# Antibody loop changes against a CoA-binding domain-containing protein

The target is a CoA-binding domain-containing protein: MNFKLFLDKKNVIAVVGASDNREKYGNIIYRDLRSSNYKVFPVNPKVEIVEGDKCYYTLSEIPIKVSVVNTVVPPFVTEQIVKECKELGIDKVWMQPGSESEKAIAFCKENGIDVIYENCIMTQRRLLEAEQETKTC

The starting antibody Fv, numbered sequentially along each chain: VH: EVKLEESGGGLVQPGRSMKLSCVASGFTFSNNYMNWVRQSPEKGLEWIAQIEQYGENTETYYSDSVKGRFTISRDDSKSSVYLQMKNLRSEDMGIYYCTWGDDTLENWGQGTSVTVSS VL: DVVMTQTPLSLPVSLGDQASISCRSSQSVRKRYGDLPLHWYLQKPGQSPKLLIHRASNRASGVPDRFSGSGSGTDFTLKISRVEAEDLGVYFCSQDSGPTITFGGGTKLELK

Structure prediction before any mutation:
């Protein structure tokens, strides 16, 4: 899995399943990415505001091109999201633990969408940044 | 085959409480949506509450008519969903269905009847 | 809340007739994750509702091909090409555009 490709600061990330409840992973992930200087948008059809920011109903309503979608939703919802990613030309999907679907993973691979699963985006971000800090030339 | 069996309905006085249960079988109970929907002659079909689960994450949603009075919950070890109803009113009368599905409201139980009468 | 209005309230038919049931929403039903969250159910006498059509046009498992769904925006239609006796009952549409799910008032399909 190519974590560096997904965690490049040039990516625009949508957190689908972002929550207004600060105890839920959808909120924690959104805050983590925002405080780490990513351009990140919250998406949840049941929430209007996340951490003071506009929460979008769906990916297509985000006003700029999204390059990475991070899913924090039930697996069946992930299956719908990856179809929308294909329609919008989004080529990177990161499924959080518990959000994975074998059908969704297969769909991504069949349609040239890079996919990460079984890994937490916050954990991998911290590991990558720690690795970069310890490198010497 | 998917089976959903509701229980716990009956006669209750206004202002009292009642807890409905739904036992599910025939599918993997985790990582899904569970709902309660009620039906009355006056209001027809009315969605009441949803519990959404994936991995360790749980979210609950309520219609405005029951928010603050009803609580939806689940117990995965018993393959069960519950609806705790507090401060019952006459407008809460009806048949209560539990639903399950990957797509919303795919499978319905047979329903349990709730009568609110003084 | 999105109000779902069904017409007609009652639809008398003879067996073999075509039937058409309309569902109109008070607001445009927005695509969610690429699909229209509009669904159709049949409730036969003495039974709970059963899913017929999901996401506007997709037949649920075991639903005969004489049932079809169509529409977008605010106007949706369920058609039955040749009504059979087992099709009699009350048809409901619903939408799930979050944060809520709402149902139409129902259309009773009954014999003349």
């Amino acid at each position: 899995m190519n974590f560096k490709l997904f965690l490049d600061k040039k990516n625009v990330i949508a957190v689908v399943g972002a929550s207004d409840n600060r105890e839920k992973y959808g909120n924690i992930i959104y805050r983590d990415l925002r405080s780490s200087n990513y351009k990140v948008f919250p998406v949840n059809p049941k929430v209007e505001i996340v951490e003071g920011d506009k929460c979008y109903y769906t990916l297509s309503e985000i006003p700029i091109k999204v390059s990475v979608v991070n899913t924090v939703v039930p697996p069946f919802v992930t299956e719908q999201i990856v179809k929308e990613c294909k329609e919008l030309g989004i080529d990177k999907v990161w499924m959080q633990p518990g959000s994975e679907s074998e059908k969704a993973i297969a769909f991504c691979k069949e349609n040239g969408i890079d996919v990460i699963y079984e890994n937490c985006i916050m954990t991998q971000r911290r590991l990558l940044e720690a690795e970069q800090e310890t490198k010497t030339c | 085959e998917v089976k959903l069996e509701e229980s716990g309905g009956g006669l209750v006085q206004p202002g009292r409480s009642m807890k409905l249960s739904c036992v599910a079988s025939g599918f993997t109970f985790s990582n899904n949506y569970m709902n309660w929907v009620r039906q009355s002659p006056e209001k027809g079909l009315e969605w009441i509450a949803q519990i959404e689960q994936y991995g360790e994450n749980t979210e609950t949603y309520y219609s405005d008519s029951v928010k603050g009075r009803f609580t939806i919950s689940r117990d995965d070890s018993k393959s069960s969903v519950y609806l705790q109803m507090k401060n019952l009113r006459s407008e809460d009368m009806g048949i209560y269905y539990c639903t399950w599905g990957d797509d919303t409201l795919e499978n319905w139980g047979q329903g349990t009847s709730v009568t609110v009468s003084s | 809340d999105v109000v779902m209005t069904q017409t007609p309230l009652s639809l008398p038919v003879s067996l073999g007739d075509q039937a058409s049931i309309s569902c109109r929403s008070s607001q445009s039903v927005r695509k969610r994750y690429g699909d229209l969250p509009l669904h159709w159910y049949l409730q036969k006498p003495g039974q709970s509702p059963k899913l017929l059509i999901h996401r506007a046009s997709n037949r649920a498992s075991g639903v005969p091909d004489r049932f079809s769904g169509s529409g977008s925006g605010t106007d949706f239609t369920l058609k039955i090409s040749r009504v059979e006796a087992e099709d009699l009952g009350v048809y409901f549409c619903s939408q799930d555009s979050g944060p809520t799910i709402t149902f139409g008032g129902g259309t009773k399909l009954e014999l003349k």

All structures and outcomes here come from computation rather than experiment.

## Round 1

VL Ser97Thr/Pro99Trp changes CDR-L3, where Ser97 makes a backbone hydrogen bond to target Tyr57 and Pro99 grazes target Lys46. Predicted binding is about the same, so the starting design remains the parent. Trp99 rests against Lys46 while Thr97 loses the bond, possibly an even trade.

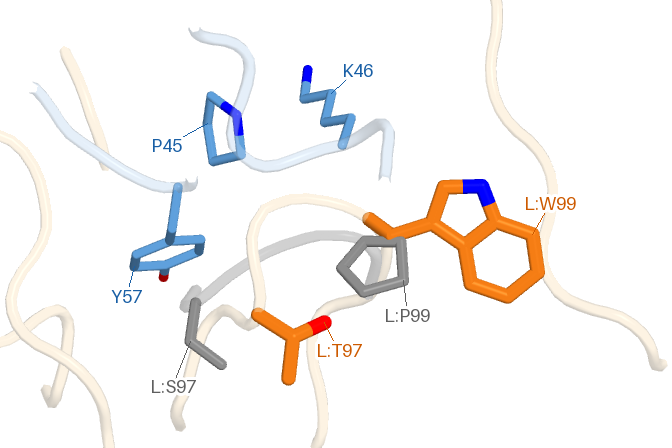
VL Ser97Thr/Pro99Trp near target Pro45, Lys46 and Tyr57, with old side chains gray, new ones orange and target residues blue. Throughout, dashed lines are the polar contacts of just the one model drawn; the discussion ignores those that don't recur across predictions.

## Round 2

VL Tyr33Trp replaces a CDR-L1 ring lying against target Val16, Pro45, Val77, Gln80 and Ile81. The variant is a much better predicted binder and becomes the parent.

Trp33 keeps those neighbors and also reaches target Val43 and Thr58. The larger indole probably fills this mostly hydrophobic pocket more completely. The gain comes even though VH Glu52 loses its salt bridge to target Lys46.

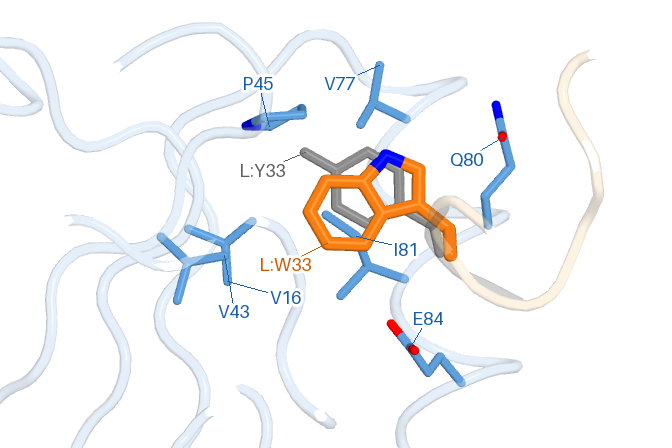
VL Tyr33Trp among target Val16, Val43, Pro45, Val77, Gln80 and Ile81.

## Round 3

VH Gln53Trp/VL Ser97Leu alters a CDR-H2 residue that brushes target Pro74 and the CDR-L3 serine bonded to target Tyr57. The result is a far poorer predicted binder and is dropped. No reliable complex emerges, so although added bulk may be responsible, neither change can be singled out.

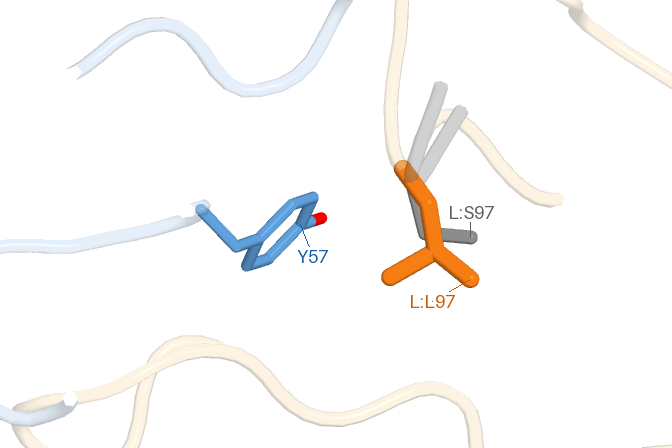
VL Ser97Leu near target Tyr57, with the variant laid onto the parent's pose.

## Round 4

VH Tyr54His/Thr58Asp falls in CDR-H2. Tyr54 touches target Val72, Val73, Gly98 and Ser99 and hydrogen-bonds to the Pro97 backbone, while Thr58 bonds through its backbone to target Lys24. As a predicted binder the variant is level with the parent, which stays.

His54 covers target Val72 to Pro74 and bonds to the Val72 backbone instead. Asp58 keeps the Lys24 bond, as expected for a main-chain interaction.

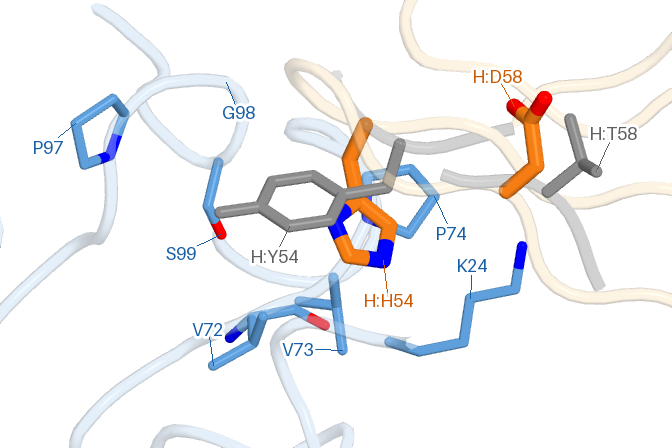
VH Tyr54His/Thr58Asp with target Lys24, Val72 to Pro74 and Pro97 to Ser99.

## Round 5

VH Asn57Asp/Gly101Glu adds two acids. Asn57 in CDR-H2 leans on target Lys24, and Gly101 in CDR-H3 has no lasting target contact. This is a better predicted binder, and both changes carry forward.

Asp57 stays against Lys24 and gains a hydrogen bond to the target Tyr25 backbone, while Glu101 lies against target Phe76. The VH Glu52 salt bridge also returns. Negative charge beside a lysine and extra contact with Phe76 could both help, but their shares cannot be separated.

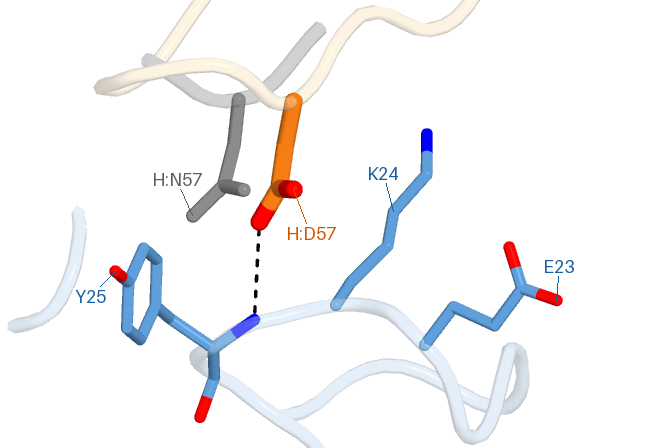
VH Asn57Asp beside target Glu23, Lys24 and Tyr25.

## Round 6

VH Glu52Leu/VL Gly98Arg replaces the CDR-H2 acid paired with target Lys46 and a CDR-L3 glycine that skims the same lysine. The pair gives a much poorer predicted binder with no dependable pose, and the parent is kept. Removing an acid and adding a base near a lysine may both be unfavorable.

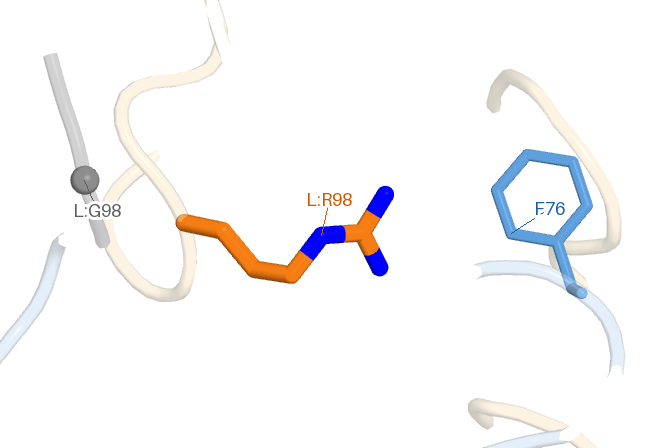
VL Gly98Arg with target Phe76.

## Round 7

VH Tyr54Ser removes the ring that touches target Val72, Val73 and Pro97 to Ser99. The variant is a comparable predicted binder, and the parent stands.

Ser54 makes no consistent contact, and VH Asp57 and Thr58 lose their hydrogen bonds. However, VH Glu52 gains a salt bridge to target Lys24 and VH Gln53 settles against target Pro74, which may compensate. The ring appears dispensable.

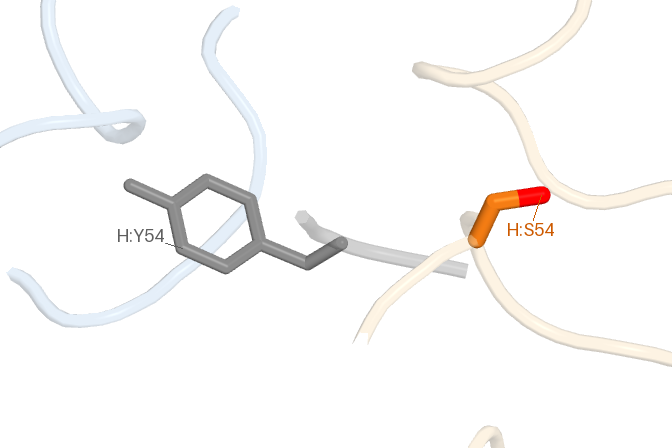
VH Tyr54Ser, with the parent laid onto the new pose and no target residue close enough to draw.

## Round 8

VH Asn31Leu/Glu59Trp swaps two polar residues for hydrophobic ones. Asn31 in CDR-H1 touches target Pro75 and Gly98, and Glu59 in CDR-H2 lies along target Lys24. A far poorer predicted binder results and is discarded. The model cannot place it with confidence. These sites may prefer polar groups, though either change could be the cause.

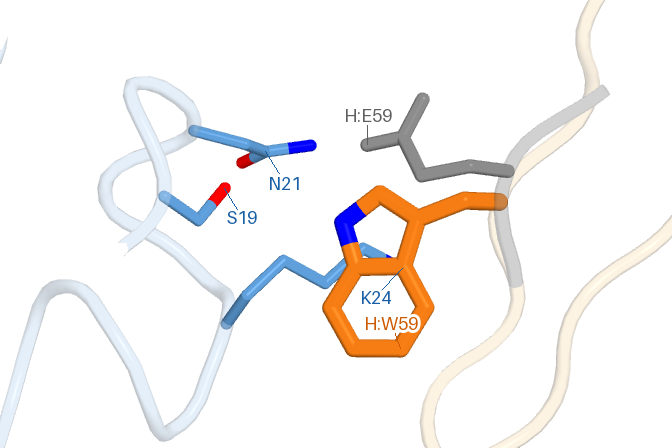
VH Glu59Trp near target Ser19, Asn21 and Lys24.

## Round 9

VH Asn32Tyr/Tyr33Phe changes CDR-H1, where Asn32 lightly touches target Pro74 and Phe76, and Tyr33 sits against those two and Val77. This is a much poorer predicted binder, so the parent stays. Its binding pose is uncertain, leaving open whether the bulk at 32 or the missing hydroxyl at 33 matters more.

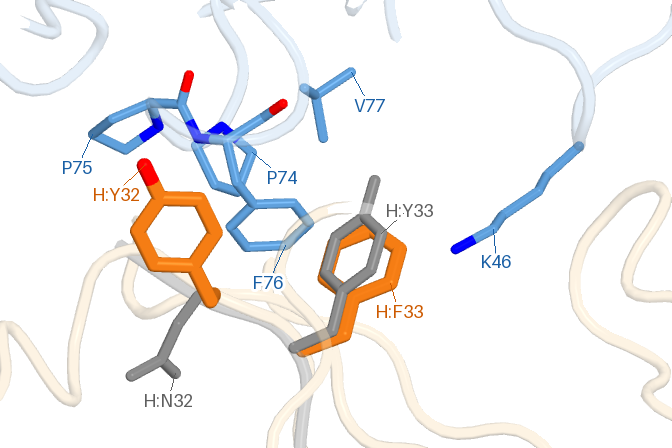
VH Asn32Tyr/Tyr33Phe laid onto the parent's pose, near target Lys46 and Pro74 to Val77.

## Round 10

VH Tyr54Phe/Asp102Gly removes the hydroxyl from the ring bonded to the target Pro97 backbone. It also removes a CDR-H3 side chain that touches target Phe76 and hydrogen-bonds to Gln80. The combination is a better predicted binder and becomes the parent.

Phe54 loses the bond but adds target Pro74 to its packing, and Gly102 only grazes Phe76. A nonpolar ring may suit the valine and proline surface, or glycine may relax CDR-H3. Neither change is tested alone.

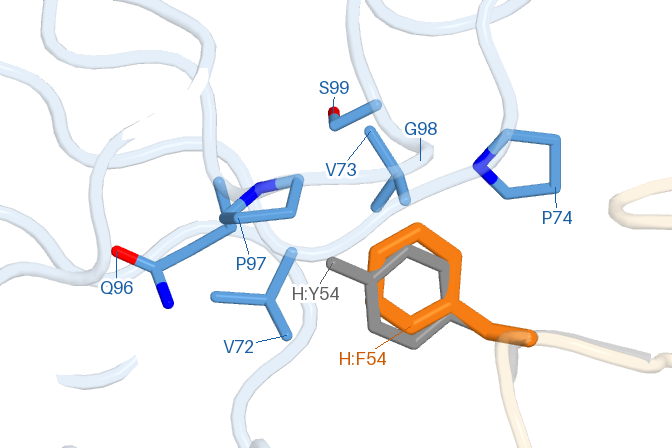
VH Tyr54Phe between target Val72 to Pro74 and Gln96 to Ser99.

## Round 11

VH Phe54Ile replaces the ring spanning target Val72 to Pro74, Gly98 and Ser99. The variant is neither a better nor a poorer predicted binder, and Phe54 is retained. Ile54 reaches only Val73 and Pro74, again suggesting a tolerant position. VH Glu52 and Glu59 also lose their salt bridges without evident cost.

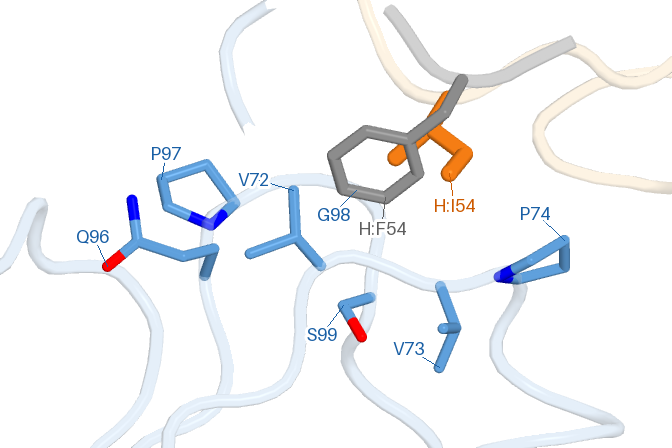
VH Phe54Ile beside target Val72 to Pro74 and Gln96 to Ser99.

## Round 12

VH Asp57Tyr replaces the acid that touches target Lys24 and bonds to the Tyr25 backbone. It makes a far poorer predicted binder and is not kept.

The new ring still touches Lys24, but the bond is gone. Since round 7 loses that bond harmlessly, the likelier problem is a large neutral ring where a small polar group fits.

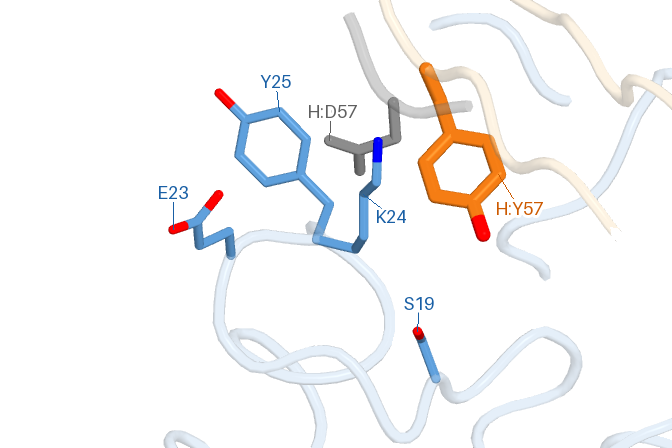
VH Asp57Tyr near target Ser19, Glu23, Lys24 and Tyr25.

## Round 13

VH Asn31Met/Tyr33Trp returns to CDR-H1. Asn31 now hydrogen-bonds to the target Gly98 backbone, and Tyr33 contacts target Pro74, Phe76 and Val77. The variant is a much poorer predicted binder, leaving the parent in place. No convincing complex is found. Methionine cannot make the same side-chain bond and tryptophan may crowd the site, but both explanations are guesses.

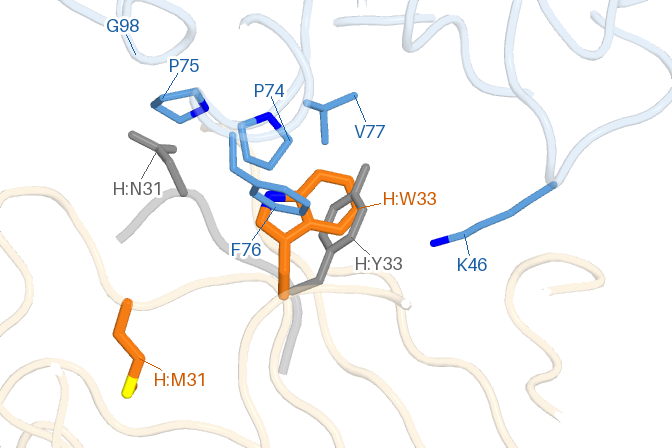
VH Asn31Met/Tyr33Trp laid onto the parent's pose, near target Lys46, Pro74 to Val77 and Gly98.

## Round 14

VH Glu52Pro replaces the acid that lies against target Lys46 and forms a salt bridge with it. This is a far poorer predicted binder and is set aside. Pro52 leaves Lys46 and just brushes target Pro74, and VL Pro99 loses its Lys46 contact too. Besides removing the charge, proline may distort CDR-H2.

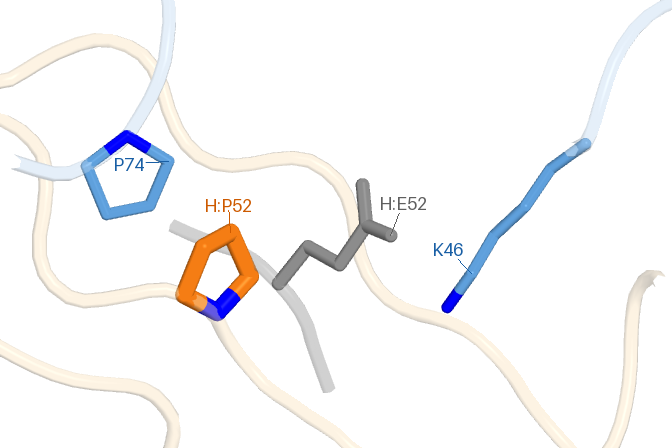
VH Glu52Pro with target Lys46 and Pro74.

## Round 15

VH Glu52Phe puts a ring in place of the same partner of target Lys46. The outcome is a much poorer predicted binder, and the parent is unchanged.

Phe52 rests on target Pro74, which VH Phe54 no longer touches. Every replacement tried at 52 is nonpolar and fares badly, so the site probably needs a polar or acidic group. The salt bridge alone is an incomplete explanation, since rounds 2 and 11 do without it.

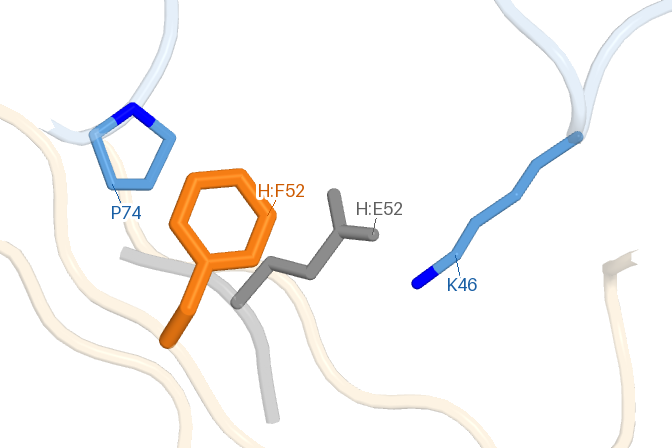
VH Glu52Phe with target Lys46 and Pro74.

## The best design

The round 10 design is best overall, with a confidently modelled interface, and is a much better predicted binder than the start. It carries VL Tyr33Trp and VH Tyr54Phe/Asn57Asp/Gly101Glu/Asp102Gly.

Its sequence is: VH: EVKLEESGGGLVQPGRSMKLSCVASGFTFSNNYMNWVRQSPEKGLEWIAQIEQFGEDTETYYSDSVKGRFTISRDDSKSSVYLQMKNLRSEDMGIYYCTWEGDTLENWGQGTSVTVSS VL: DVVMTQTPLSLPVSLGDQASISCRSSQSVRKRWGDLPLHWYLQKPGQSPKLLIHRASNRASGVPDRFSGSGSGTDFTLKISRVEAEDLGVYFCSQDSGPTITFGGGTKLELK

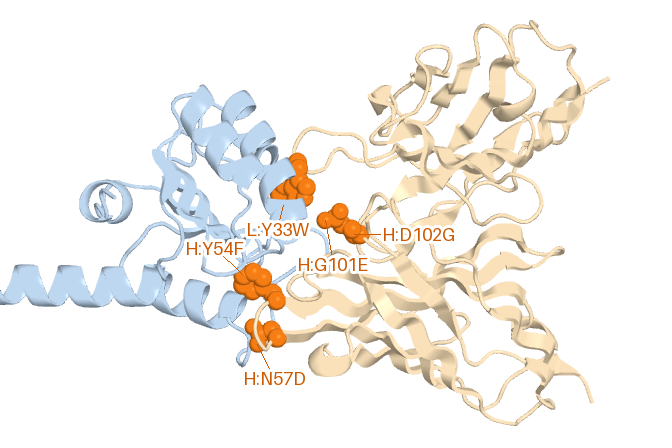
The whole final complex, with the target pale blue, the binder pale orange and side chains that differ from the start as orange spheres.

## What this target wants

The predictions most clearly favor a large aromatic, tryptophan, at VL 33, filling the pocket around target Val16, Val43, Pro45, Val77 and Ile81. They also favor Glu at VH 52 facing target Lys46, and a small polar residue such as Asp at VH 57 beside target Lys24 and Tyr25.

VH Tyr33 and Glu101 cover the target Phe76 region, and VH Asn31 and Glu59 supply polar contacts, although evidence for these comes only from paired changes. The same caveat applies to VH Gly102. VH 54 is permissive, with Phe in the best design.

The predictions argue against nonpolar residues at VH 52 and a bulky ring at VH 57 and, less certainly, against added bulk in CDR-H1.